# Reading a nanobody interface on a CheW-like domain

The surface this nanobody covers is a largely nonpolar patch of strands and proline-rich loops, with contributions from helical residues and a few polar side chains. It belongs to the target, a CheW-like domain-containing protein from Gammaproteobacteria. All structures and binding effects described here are predicted by computation, not measured at the bench.

Target sequence: MEIASDAVENRFCYRVGAHTLLLESVIRAEVLTDQTHYPMPFAPTWCAGLISLRGDLVPIINMHQVVQGQTYQGKPQLLLLQHPQFPPIALTCDGYPRSLKLTAADLTPQAENNLPSWIPHTLHHQGIRLLAADHGKLLRYIQRTQGS

Starting nanobody: EVQLVESGGRLVRTGGSLRLSCAASGFDSDNLLLGWFRQAPGKEREVVAAILIGYGIMTHASFVKGRFTISRDNAKNTVYLQMNSLKPEDTAVYYCAADNLLRSSDDDEFYYWGQGTQVTVSS

Modelled complex:
């Protein structure tokens, strides 16, 4: 069992179905509550709609659809991501983000087959497989994808 | 006050091309949903294409995919609809509409509308 005194890095993660995704330390994340979802005409399959934040429309990534190929059931949490190189964007997730204290051993990349290019590897922490996502790459791919 | 003014509608022959313009003014936000709608005689108004301004996300109805393209000139606050391979069934009044979603949750109701511009496609 890893002891917290061995930690070399604090990172946040969030859950999407059976998957746990790791946030880059440069990304600020905020749970949004009581948001009304608005539709986008002919929304692409990755898009769960729009929210209005102080007069700014922000698209919602259906992360359940993106990560597991099946959209969320019920009412997911919305996580607002602020990546320094992109406009703010929301995504669907389950529950609340958690802080992880990662050791040097935890930070050793594990290569896996069948991962999308925006998830170059995984990490392992206390029995939990973490998808070491590159959310900037995901956001670039989404911006290049046209609606259906 | 947001104001939308369409232009460019005219008579064209089947197979022809036409570009509609929507001059937008009075926006306080960089993030606005703007759409092109059309209404043919005796038919309900239908959305043709939309753009989420600020993110550059552009979508099109399947019935115009490959023929119509929505675009934006950021410097002039102008949104365009390029219409190629026009067919008689594209004959309609075309409207530019915009919404910032602060005022309604009704999916069919954009808040700001232009006056419309007539497109007529002859055989």
């Amino acid at each position: 069992m890893e002891i917290a005194s061995d930690a070399v890095e604090n990172r946040f993660c969030y859950r999407v179905g059976a998957h746990t995704l790791l946030l880059e330390s440069v990304i600020r994340a905020e749970v949004l509550t009581d948001q009304t979802h608005y539709p986008m005409p002919f929304a692409p399959t990755w898009c769960a709609g729009l929210i209005s934040l102080r007069g700014d429309l922000v698209p919602i990534i259906n992360m359940h659809q993106v990560v597991q190929g099946q959209t969320y059931q019920g009412k997911p949490q919305l996580l607002l991501l602020q990546h320094p190189q992109f406009p703010p964007i929301a995504l669907t997730c389950d529950g609340y983000p958690r802080s992880l204290k990662l050791t040097a051993a935890d930070l050793t990349p594990q290569a896996e087959n069948n991962l999308p290019s925006w998830i170059p590897h995984t990490l392992h922490h206390q029995g939990i497989r973490l998808l070491a996502a590159d959310h900037g790459k995901l956001l670039r791919y989404i911006q290049r994808t046209q609606g259906s | 006050e947001v104001q939308l003014v369409e232009s460019g509608g005219r008579l064209v022959r089947t197979g022809g091309s036409l570009r509609l313009s929507c001059a937008a003014s009075g926006f306080d936000s960089d993030n606005l949903l703007l759409g092109w709608f059309r209404q043919a005689p005796g038919k309900e108004r239908e959305v043709v294409a939309a753009i989420l301004i600020g993110y550059g996300i552009m979508t099109h109805a399947s019935f115009v995919k490959g023929r119509f393209t929505i675009s934006r000139d950021n410097a002039k606050n102008t949104v365009y609809l390029q219409m190629n391979s026009l067919k008689p069934e594209d004959t309609a009044v075309y409207y530019c509409a915009a919404d910032n979603l602060l005022r309604s949750s009704d999916d069919d109701e954009f808040y700001y509308w232009g006056q419309g511009t007539q497109v007529t496609v002859s055989s």

Numbering runs sequentially along each chain and follows no antibody scheme. Each candidate makes replacements in the best design so far, within the binder's recognition loops, CDR1, CDR2 and CDR3.

## Leucine 33 to valine

Binder Leu33, in CDR1, rests against target Met40 and Pro41. All told, the valine variant is predicted to bind far more weakly, and leucine stays. No reliable bound arrangement emerges, which suggests that this spot depends on leucine's particular size and shape.

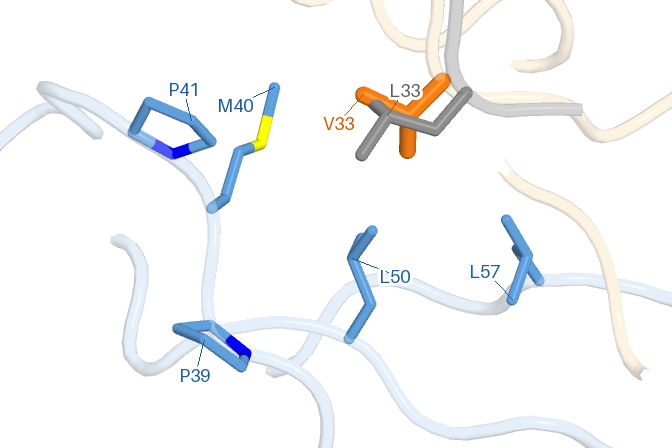
Leucine 33 to valine, with the old side chain gray, the new one orange, and target Pro39, Met40, Pro41, Leu50 and Leu57 blue. Only one of the repeated predictions is pictured each time, with dashes for its possible hydrogen bonds; the description keeps to bonds found in a majority of the models.

## Leucine 52 to tryptophan and tyrosine 55 to isoleucine

In CDR2, Leu52 touches target Leu57 and Pro59, while Tyr55 lies against target Pro59 and Pro87 and hydrogen-bonds to the Pro88 backbone. According to the prediction, this candidate binds far worse than the starting design, so it is dropped. It cannot be placed on the target with confidence. Tryptophan's bulk or the loss of tyrosine's ring and hydroxyl could each be responsible.

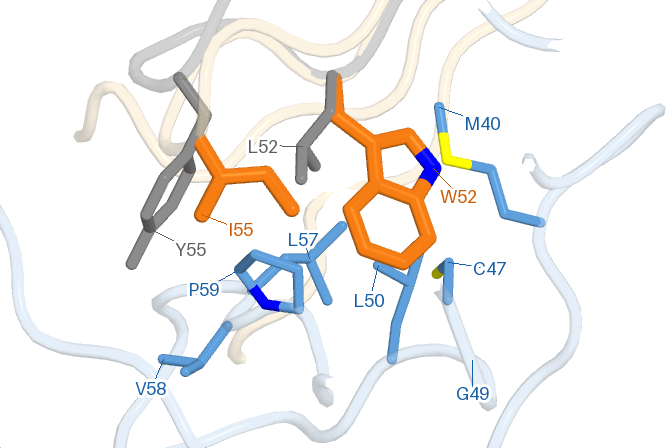
Leucine 52 to tryptophan and tyrosine 55 to isoleucine, laid onto the earlier design's pose, with target residues including Met40, Leu57 and Pro59.

## Leucine 32 to tyrosine

Leu32, in CDR1, only grazes target Leu57. The takeaway for tyrosine is that predicted binding improves, and the replacement is carried forward. Tyr32 also just grazes Leu57, but binder Phe110 now meets target Pro41, so the benefit may be indirect, through how the loops settle.

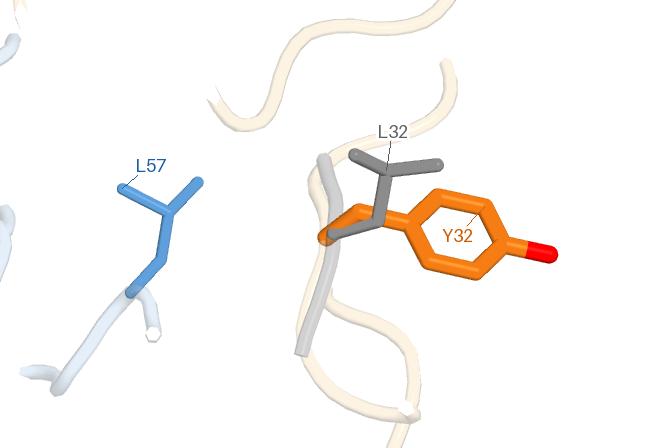
Leucine 32 to tyrosine, beside target Leu57.

## Glycine 54 to arginine

Gly54, in CDR2, has no lasting contact with the target. With arginine here, the nanobody is expected to bind better, and this becomes the best design so far.

Binder Arg54 leans on target Pro87. Hydrogen bonds appear from binder Asn31 to the target Leu57 backbone, and from the binder Tyr55 backbone to target Gln143. Meanwhile, binder Ser29, Tyr55 and Ile57 lose contact with target Asp56, Val58 and Met40, respectively. The added reach and new bonds probably outweigh those losses.

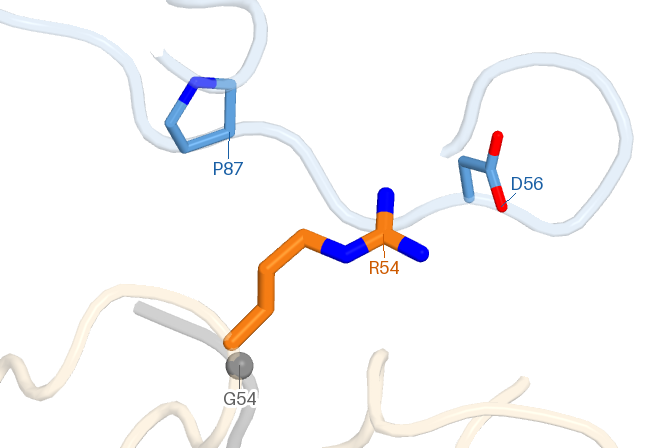
Glycine 54 to arginine, with target Asp56 and Pro87.

## Aspartate 107 to glutamate and glutamate 109 to methionine

Neither CDR3 residue consistently touches the target in the best design so far. After both replacements, the modelled interface is plausibly more stable, and both are kept. Glu107 makes no lasting contact, whereas Met109 settles against target Tyr38 and Pro39. A flexible nonpolar side chain should suit those rings better than a carboxylate, although neither replacement is tested alone.

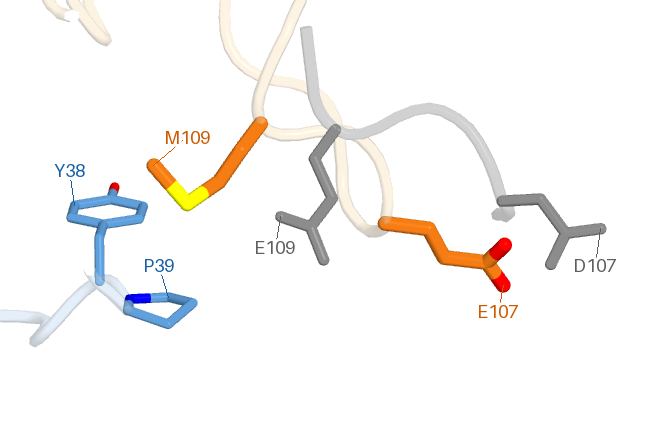
Aspartate 107 to glutamate and glutamate 109 to methionine, with target Tyr38 and Pro39.

## Asparagine 100 to serine and arginine 103 to lysine

In CDR3, Asn100 brushes target Ser52, and Arg103 has no regular partner on the target. On balance, this variant is predicted to bind more weakly and is set aside. Ser100 skims target Leu57 and Lys103 skims target Tyr38, but such faint contacts do not explain the decline.

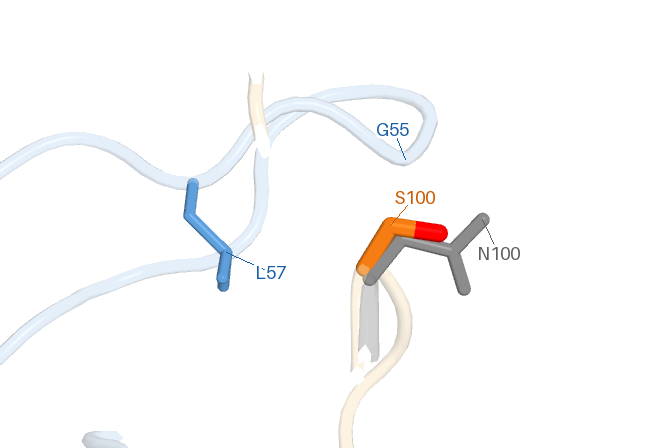
Asparagine 100 to serine, with target Gly55 and Leu57.

## Aspartate 28 to threonine and serine 104 to glycine

Neither Asp28 in CDR1 nor Ser104 in CDR3 holds a contact with the target. The prediction has this candidate binding about as well as the best design so far, which stays unchanged. Thr28 remains unengaged and Gly104 scarcely reaches target Tyr38, so both probably lie outside the main interface.

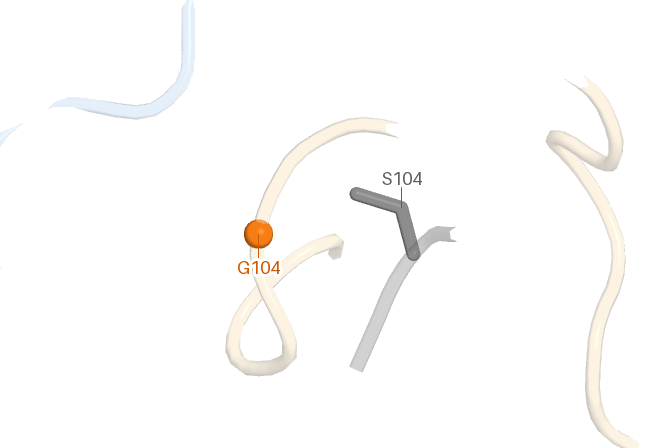
Serine 104 to glycine, with the old binder laid onto the new pose and no target residue near enough to draw.

## Serine 105 to aspartate

Ser105, in CDR3, makes no persistent target contact. The upshot is that computed binding holds steady, and serine stays. Asp105 finds no partner either, so its charge likely matters little to the target.

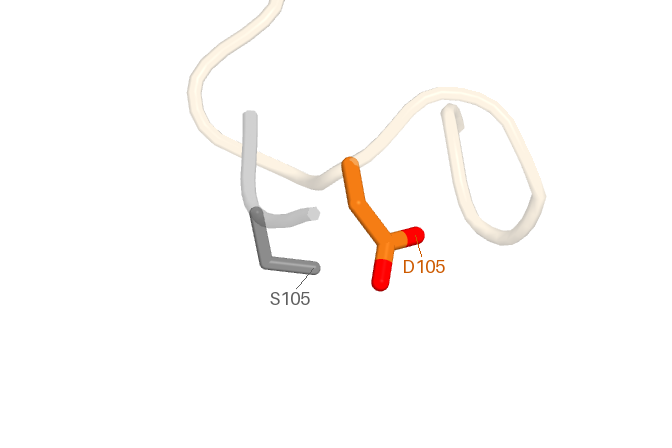
Serine 105 to aspartate, with no target residue close enough to show.

## Serine 104 to glycine

Binder Ser104, which lacks a stable target contact, is now replaced alone. This variant is expected to bind about the same and is not adopted. Gly104 again brushes target Tyr38, apparently too lightly to matter.

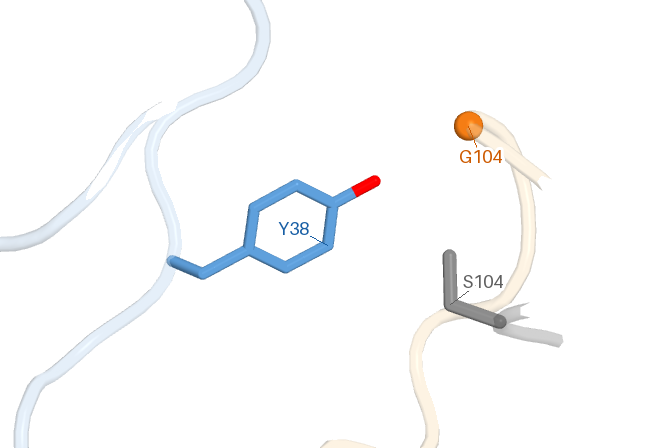
Serine 104 to glycine near target Tyr38, with the old binder laid onto the new pose.

## Asparagine 31 to lysine

Asn31, in CDR1, sits against target Asp56 and Leu57, hydrogen-bonding to Asp56 and the Leu57 backbone. With lysine, the modelled interface is plausibly as stable as before, and asparagine is retained. Lys31 exchanges those contacts for a salt bridge to Asp56, seemingly an even trade.

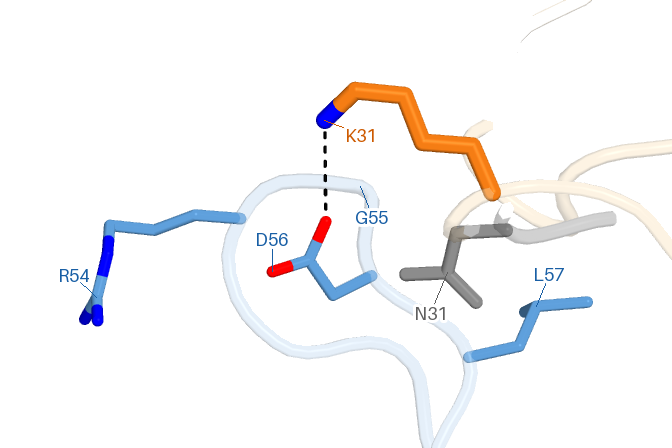
Asparagine 31 to lysine, with the target's Arg54, Gly55, Asp56 and Leu57.

## Threonine 59 to phenylalanine

Thr59, in CDR2, contacts target Met40 and Phe42 and hydrogen-bonds to the Pro41 backbone. Overall, the phenylalanine variant is predicted to bind more weakly, so threonine stays.

The ring spreads across target Met40, Phe42, Ala43, Pro44, Trp46 and Cys47, and binder Leu102 and Met109 pick up target Leu50 and Phe42, respectively. However, the hydrogen bond disappears, and binder Ala50, Ala61 and Met109 lose their respective contacts with target Pro41, Phe42 and Pro39. Broader nonpolar contact apparently cannot repay the lost bond and altered fit.

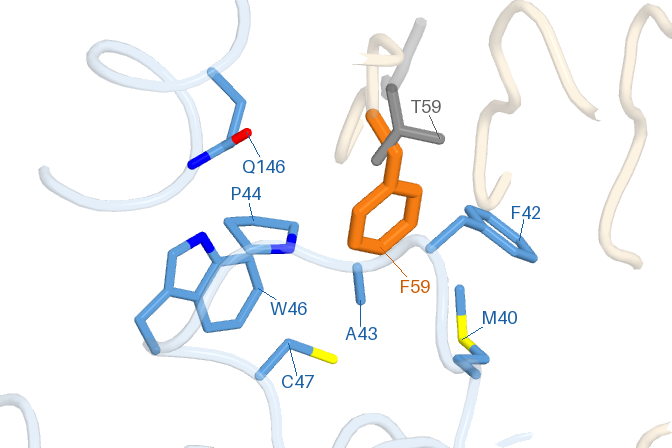
Threonine 59 to phenylalanine, with target residues including Met40, Phe42, Pro44 and Trp46.

## Leucine 33 to phenylalanine

In the best design so far, binder Leu33 rests on target Met40. According to the prediction, the phenylalanine variant binds far worse, and it is discarded. Phe33 reaches target Met40, Pro41 and Leu50, and binder Ile57 regains Met40, so the contacts alone do not explain the loss. Since the smaller valine also fares badly, the site probably needs a close match in shape.

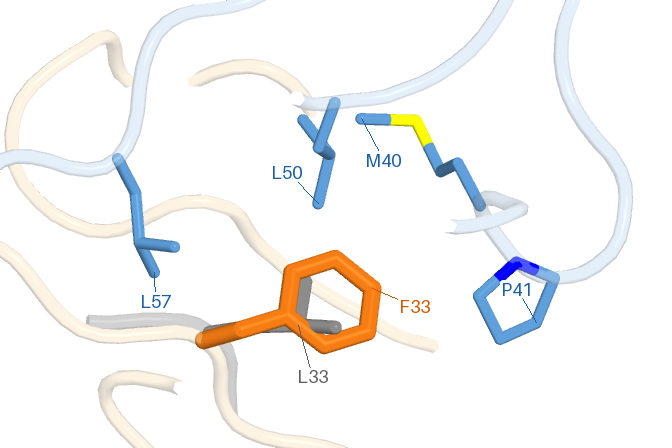
Leucine 33 to phenylalanine, with target Met40, Pro41, Leu50 and Leu57.

## Tyrosine 55 to leucine

Binder Tyr55 nestles among target Pro59, Pro87 and Pro88, hydrogen-bonding to the Pro88 backbone and, through its own backbone, to Gln143. The takeaway here is that predicted binding deteriorates sharply, and tyrosine stays.

Leu55 keeps Pro59, Pro87 and the Gln143 bond and adds target Leu139, while binder Asn31 gains a hydrogen bond to the target Gly55 backbone. All contact with Pro88 is lost at this position. Aromatic rings stack well on prolines, so tyrosine's ring and hydroxyl may both matter.

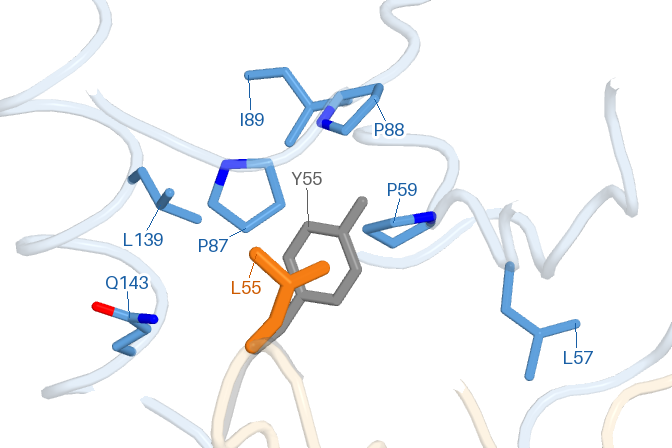
Tyrosine 55 to leucine, with target residues including Pro59, Pro87, Pro88, Leu139 and Gln143.

## Leucine 34 to alanine and glycine 56 to asparagine

Leu34 in CDR1 has no sustained target contact, and Gly56 in CDR2 just skims target Gln146. This candidate is expected to bind about the same and is not carried forward. Ala34 remains unengaged, while the Asn56 backbone hydrogen-bonds to Gln146. That bond may add little, or the replacements may offset each other.

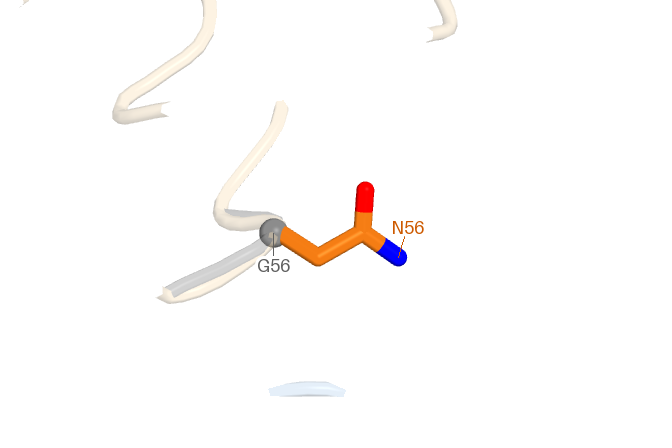
Glycine 56 to asparagine, with no target residue near enough to draw.

## Arginine 54 to methionine

In the best design so far, binder Arg54 both leans on target Pro87 and forms a salt bridge with target Asp56. After the replacement, the modelled interface is plausibly less stable, so arginine stays. Met54 preserves the Pro87 contact but not the salt bridge, suggesting that charge matters here as well as reach.

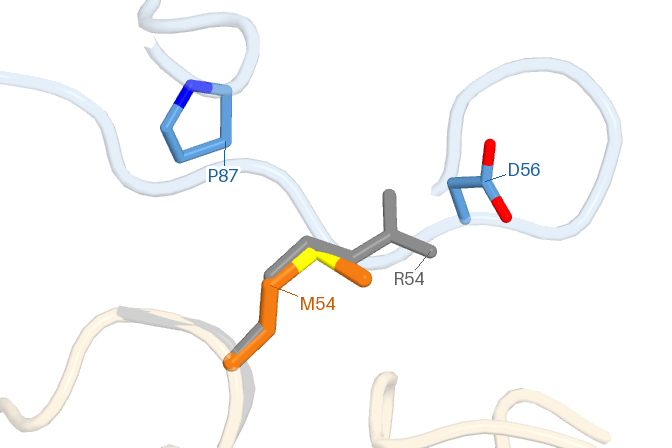
Arginine 54 to methionine, with target Asp56 and Pro87.

## The resulting design and what the target favors

The best design overall combines leucine 32 to tyrosine, glycine 54 to arginine, aspartate 107 to glutamate and glutamate 109 to methionine. It is predicted to bind far better than the start, with a confidently modelled interface.

Final nanobody: EVQLVESGGRLVRTGGSLRLSCAASGFDSDNYLLGWFRQAPGKEREVVAAILIRYGIMTHASFVKGRFTISRDNAKNTVYLQMNSLKPEDTAVYYCAADNLLRSSDEDMFYYWGQGTQVTVSS

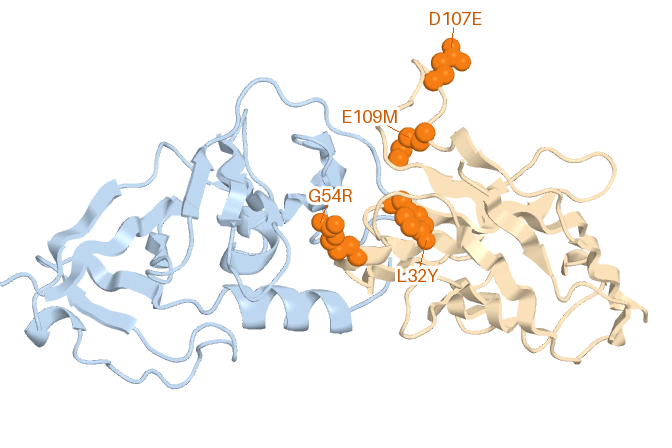
The whole final complex, with the target pale blue, the binder pale orange, and side chains that differ from the start as orange spheres.

The predictions favor fitted nonpolar cover over the target loop from Tyr38 to Phe42, supplied by binder Leu33, Leu101, Met109 and Phe110 and framework residues Val47, Ala50 and Ala61. Binder Leu52 and Ile57 extend that cover around target Pro59.

They also favor well-placed polar groups on the binder: Tyr55 among the prolines, the small hydrogen-bonding Thr59, positively charged Arg54 near target Asp56, and asparagine or lysine at position 31 facing that same aspartate. Tyr32 appears to help indirectly, while the replacements at binder positions 104 and 105 make little difference.

They argue against valine or phenylalanine at binder position 33, an aliphatic residue at 55, a bulky ring at 59 and removing the charge at 54. On this surface, preserving shape and polar partners appears to count for more than touching additional residues.